Client: The target is a bacterial BrnT family toxin: MFEWDENKASLNLKKHGISFEKTQSCFSDPGIVMGHDLSHSGNEDRYIGIAKSEAGRILTFIFTIRRARNGKETFRIISSRQASSKERKAYPR
The starting nanobody, numbered sequentially along its chain, is: QVQLQESGGGLVQAGGSLTLSCAVSGLTVSKLTVGWFRQAPGKEREFVAAINNVAGRTYYTDSVKGRFTISRDNAKNTVFLQMNSLKPEDTAVYYCAASEWSSGYRIRYDDGYDYWGQGTQVTVSS

Consultant: Nothing here is measured in a lab: the structures are computed, and each effect is judged by how a prediction model rates the interface.

Client: The first step is S30N, in the nanobody's CDR1. What does it do?

Consultant: It is predicted to be harmless but no gain. S30 only grazes the target's H36, while N30 hydrogen-bonds to it through the backbone. That bond brings no evident benefit, so the starting design remains the template, the best so far on which each step builds.

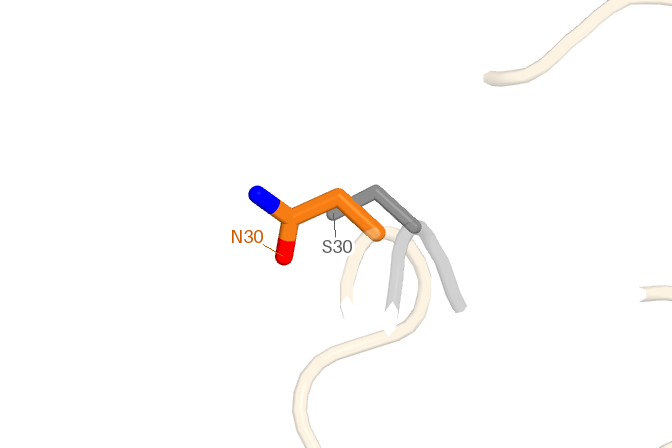
S30N, with no target residue near enough to draw; close-ups show old side chains in gray, new ones in orange and target residues in blue. In every panel, a dashed line is a polar contact in that particular model; only those that persist from model to model count as bonds in the text.

Client: What about E100N/S102I in CDR3?

Consultant: The pair ranks worse. E100 lies lightly against the target's M34, G35, H36 and L38, while S102 hydrogen-bonds to the M34 backbone through both its own backbone and its hydroxyl. The variant cannot be placed reliably, and neither substitution can be blamed alone.

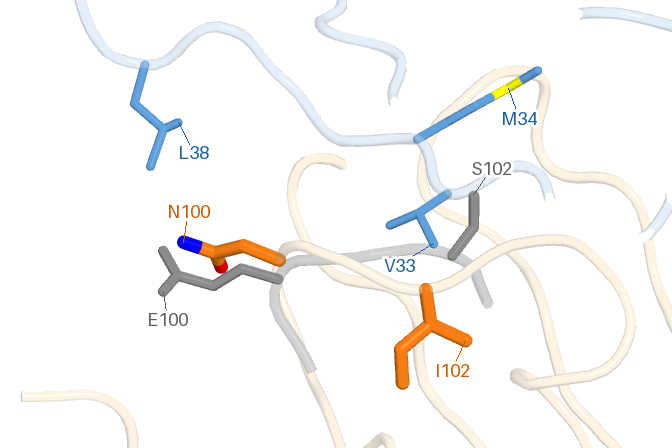
E100N/S102I with the target's V33, M34 and L38.

Client: And S103E/R106V, further along that loop?

Consultant: The predicted effect is strongly negative. S103 skims the target's I32 and V33, and R106 rests on the target's P92 while hydrogen-bonding to the A90 backbone. No dependable pose emerges. The pair removes a positive charge and adds a negative one, but this step cannot separate their effects.

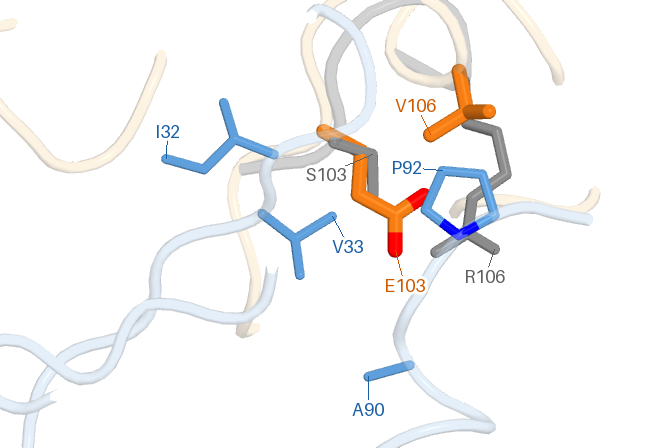
S103E/R106V laid onto the template's pose, with the target's I32, V33, A90 and P92.

Client: How does N53E fare in CDR2?

Consultant: It is predicted to be harmful. The side chain of N53 hydrogen-bonds to the target's M34 backbone, and the residue also packs against H36 and bonds to it through its backbone. The variant's placement is uncertain. Glutamate is longer and charged, and may fit poorly so close to the target's strand.

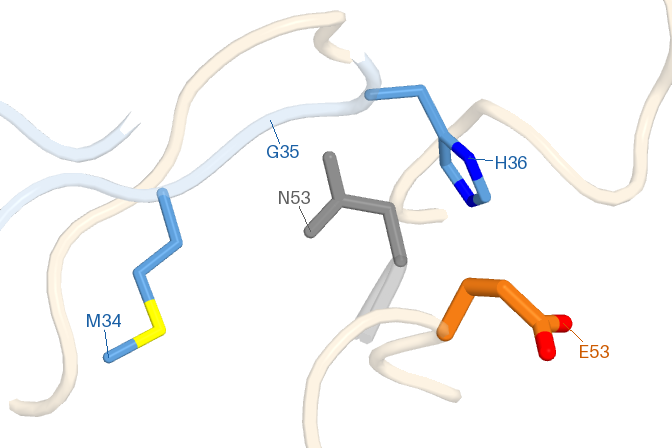
N53E with the target's M34, G35 and H36.

Client: What happens with W101L in CDR3?

Consultant: That ranks worse. W101 spreads over a largely nonpolar patch of the target formed by V33, M34, G35, I48, I50 and A90. With leucine, the model finds no convincing arrangement. Leucine is hydrophobic too, but probably too small to cover what the broad indole ring does.

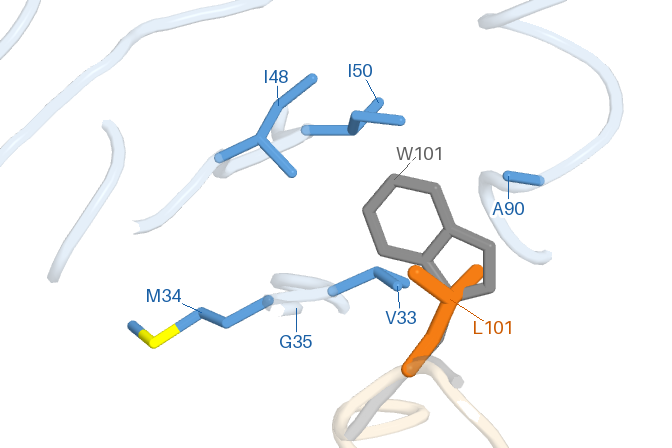
W101L with the target's V33, M34, G35, I48, I50 and A90.

Client: And S102L alone?

Consultant: Its predicted effect is negative. Leucine lacks the hydroxyl that serine offers the target's M34 backbone, though it could in principle keep the backbone-to-backbone bond. With no trustworthy pose to inspect, the cause stays unclear.

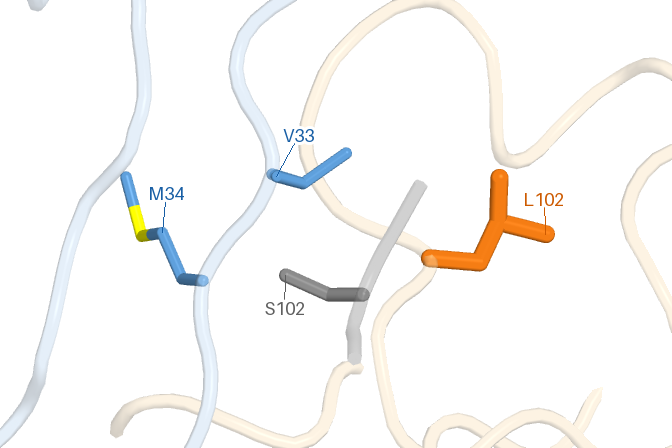
S102L with the target's V33 and M34.

Client: What does R106I do?

Consultant: It ranks far worse, and the complex is no longer modelled with confidence. Arginine reaches the target's P92 and donates a hydrogen bond to the A90 backbone. A short, branched hydrocarbon presumably lacks the reach, and it has no side-chain donor.

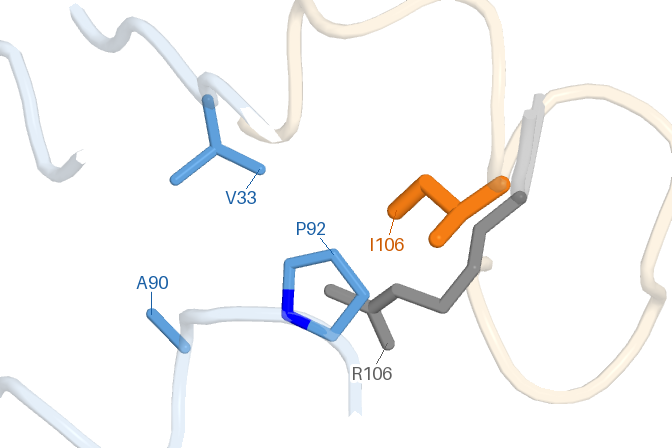
R106I laid onto the template's pose, with the target's V33, A90 and P92.

Client: Back in CDR2, what about V54I?

Consultant: This is predicted to be helpful. V54 packs against the target's M34, and I54 keeps that contact while extending to Y47. The extra carbon likely fills the hydrophobic space more fully. The nanobody's N53 stops packing on H36 and S102 loses its side-chain bond to M34, yet the variant becomes the template.

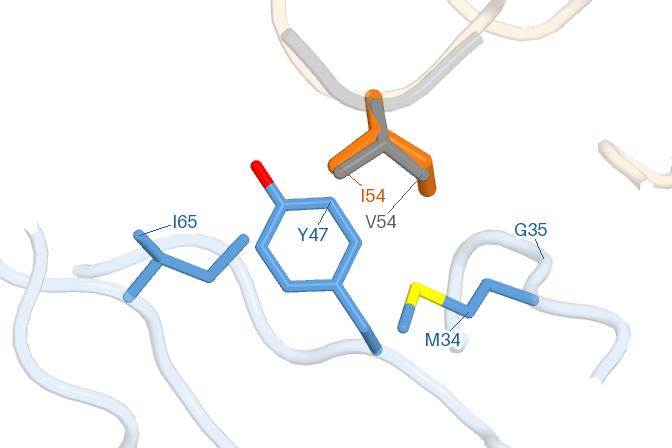
V54I with the target's M34, G35, Y47 and I65.

Client: And G56S in the same loop?

Consultant: It ranks worse than the new template. Neither residue keeps a stable contact with the target, so the interface offers no explanation. Glycine may allow a loop shape that serine disfavors.

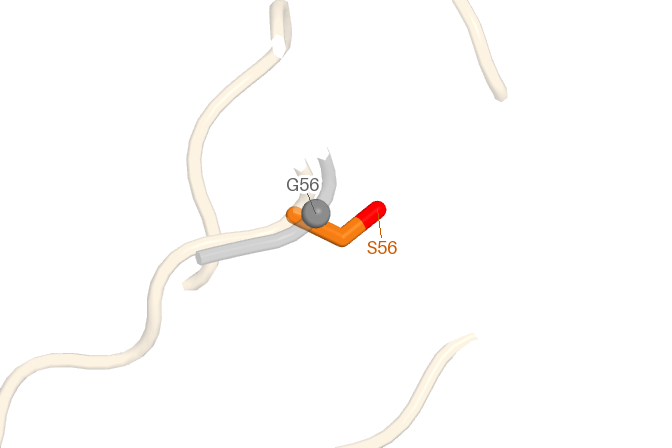
G56S, with no target residue near enough to draw.

Client: What does S103E do by itself?

Consultant: The predicted effect is negative. Serine brushes the target's I32 and V33, and glutamate brushes only V33. The nanobody's S102 regains its side-chain bond to M34, but a charge with no partner beside nonpolar residues may cost more than that returns.

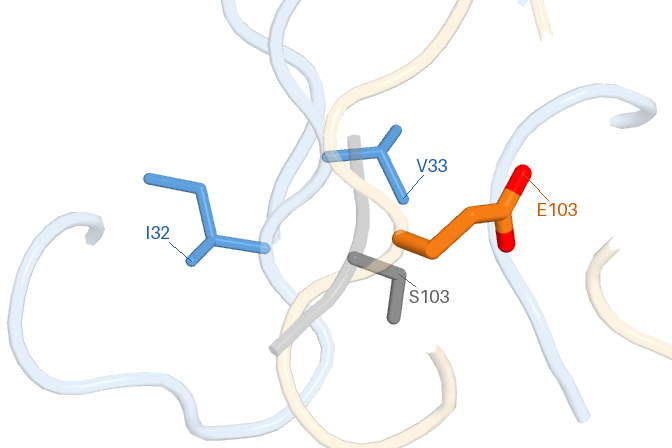
S103E with the target's I32 and V33.

Client: How about S102Y?

Consultant: It ranks better and becomes the template. Tyrosine preserves the backbone-to-backbone bond with the target's M34. Nearby, the nanobody's N53 regains its packing on H36 and gives up its bond to the M34 backbone. These shifts don't clearly explain the gain, and since leucine fared worse on the earlier template, bulk alone is an unlikely reason.

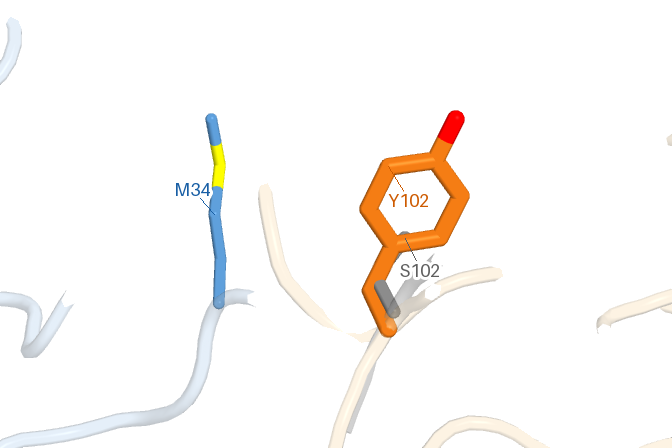
S102Y with the target's M34.

Client: What comes of L27H in CDR1?

Consultant: The predicted effect is neutral. Leucine and histidine both barely reach the target's L38, which suggests this position is too peripheral to matter much. The template keeps L27.

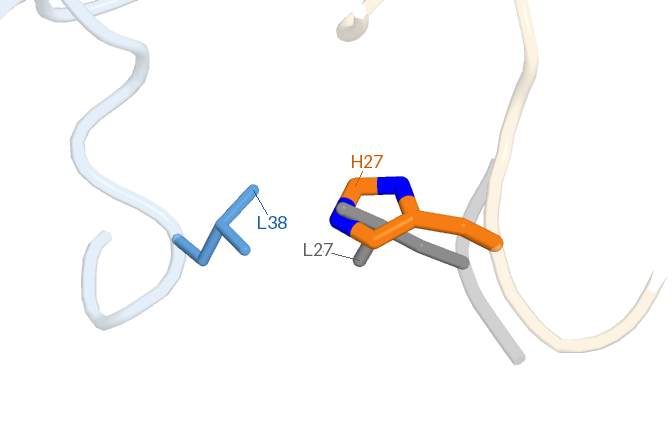
L27H with the target's L38.

Client: And I54A?

Consultant: It is predicted to be very harmful. In the template, I54 packs against the target's M34 and Y47 and makes a backbone hydrogen bond to Y47. The alanine variant has no reliable docking. Isoleucine outranks both valine and alanine, which suggests this site rewards hydrophobic filling.

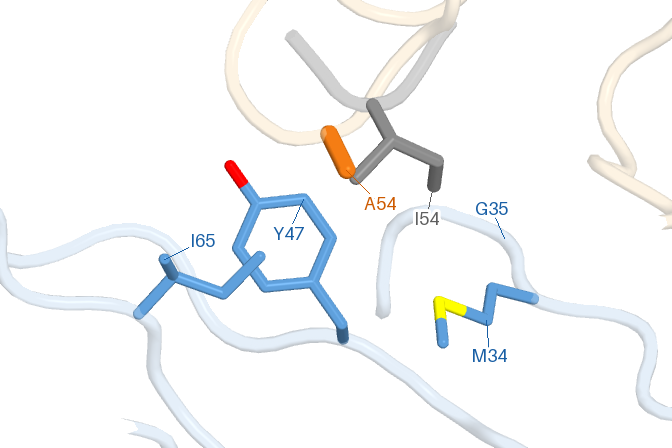
I54A with the target's M34, G35, Y47 and I65.

Client: What about R106V without a partner substitution?

Consultant: It ranks worse. Arginine's bond to the target's A90 backbone and its packing on P92 both vanish, and valine finds no lasting contact in their place. As with isoleucine, the side chain seems too short for this part of the target.

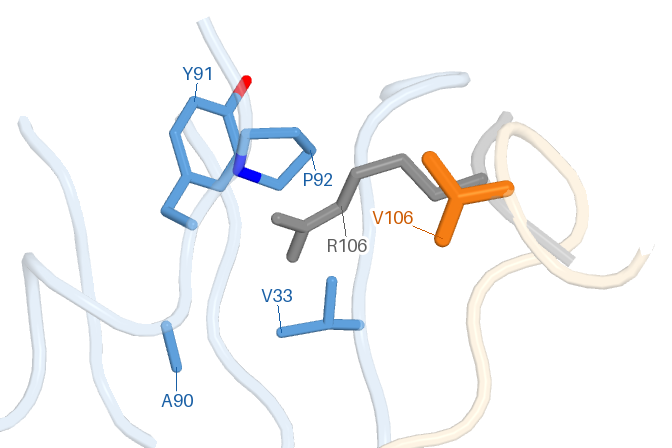
R106V with the target's V33, A90, Y91 and P92.

Client: How does S103Y turn out?

Consultant: The predicted effect is negative. Tyrosine turns a glancing contact with the target's V33 into real packing. The nanobody's S30 gains a backbone bond to H36 and its I54 packs on G35, while its Y105 leaves the target's G31. Added contacts evidently don't guarantee a gain. With glutamate also worse, a small residue may suit this position.

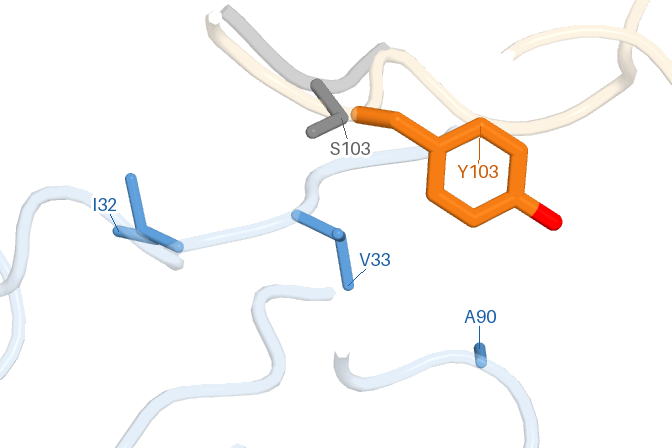
S103Y with the target's I32, V33 and A90.

Client: And S30T?

Consultant: It ranks about level with the template, which stays. Threonine grazes the target's H36 just as serine does. The nanobody's K31 recovers a salt bridge with the target's D45, also seen in the starting design, without any clear benefit.

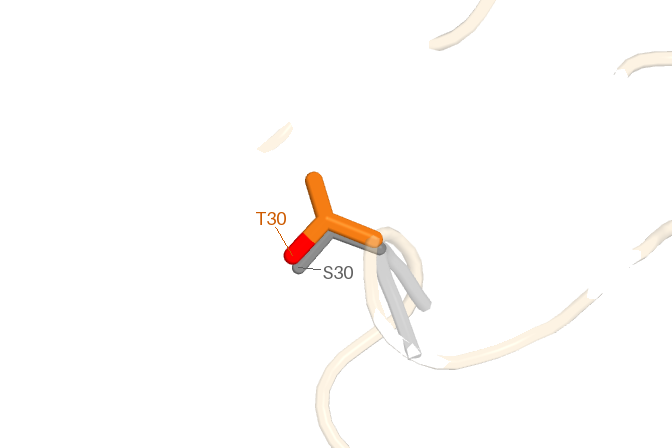
S30T, with no target residue near enough to draw.

Client: What does N53R do?

Consultant: It ranks far worse. N53 packs against the target's H36 and bonds to it through the backbone, whereas the arginine variant settles into no credible pose. Long side chains of either charge have now done poorly, so the site probably needs something compact or uncharged.

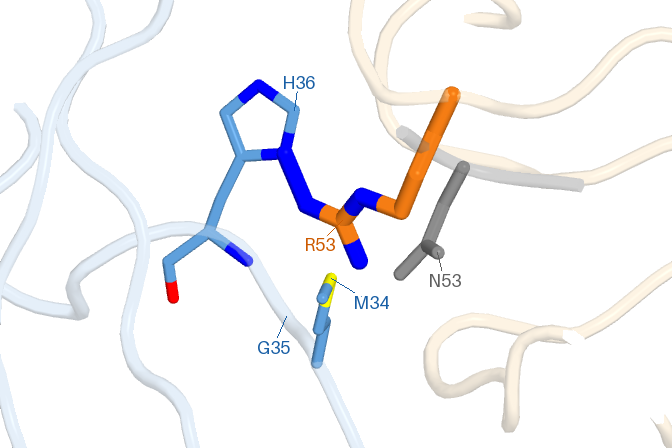
N53R with the target's M34, G35 and H36.

Client: What about G104P/G112S in CDR3?

Consultant: Together they are predicted to be helpful, and both enter the template. G104 hardly meets the target's I32, but P104 packs against it, and the nanobody's Y105 shifts from the target's G31 to I32. I54 loses its packing on M34, and R106 its bond to A90. Position 112 has no steady target contact either way. Proline may stiffen the loop while adding nonpolar surface, but neither substitution is tested alone, so the credit belongs to the pair.

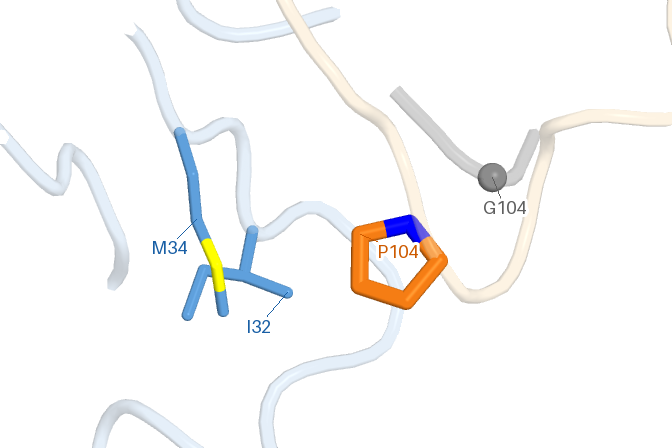
G104P with the target's I32 and M34.

Client: And W101V/Y105S?

Consultant: The predicted effect is strongly negative. Of the target patch under W101, valine holds only V33. Y105 lies across the target's D29, P30 and I32, while serine just hydrogen-bonds to the P30 backbone. New contacts from the nanobody's S30 to H36, I54 to M34 and S103 to I32 don't compensate. Lost aromatic surface is the likely cause, though the share of each ring is unknown.

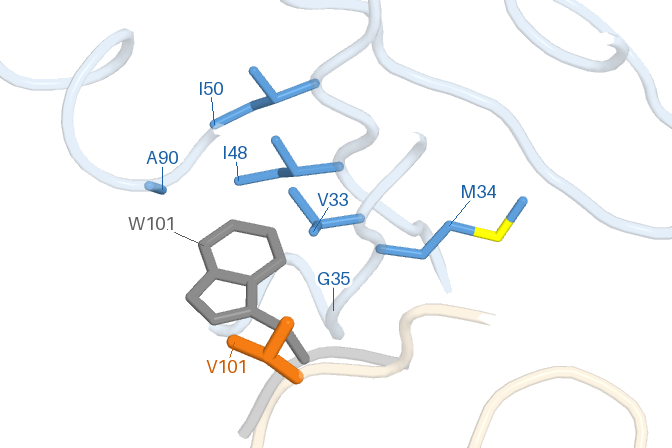
W101V with the target's V33, M34, G35, I48, I50 and A90.

Client: Which design is best overall?

Consultant: The one carrying V54I/S102Y/G104P/G112S. It ranks far better than the start, and its interface is predicted with confidence. Its sequence is: QVQLQESGGGLVQAGGSLTLSCAVSGLTVSKLTVGWFRQAPGKEREFVAAINNIAGRTYYTDSVKGRFTISRDNAKNTVFLQMNSLKPEDTAVYYCAASEWYSPYRIRYDDSYDYWGQGTQVTVSS

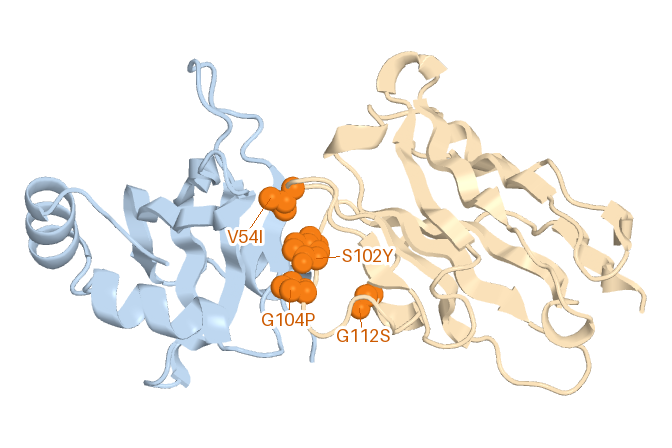
The whole final complex, with the target in pale blue, the nanobody in pale orange and the side chains that differ from the start as orange spheres.

Client: So what does this target want from a binder?

Consultant: The predictions favor nonpolar packing around the target's V33 to H36 strand, together with backbone hydrogen bonds to it. In the nanobody, that means a broad tryptophan at 101 over the patch that includes I48, I50 and A90, and tyrosine at 102, which both bonds to and packs on M34. CDR2 does best with a compact asparagine at 53 against H36 and isoleucine at 54 against Y47.

Around that core, the nanobody's K31 rests on the target's H36 and L38, and Y105 covers D29, P30 and I32. P104 also meets I32 and is favored in combination with S112. A long arginine at 106 reaches P92, even without its bond to A90.

The predictions disfavor shrinking 54 or 101, long charged residues at 53, leucine at 102, glutamate or tyrosine at 103, short branched residues at 106, and serine in place of G56. Positions 27 and 30 tolerate the substitutions tried but gain nothing from them.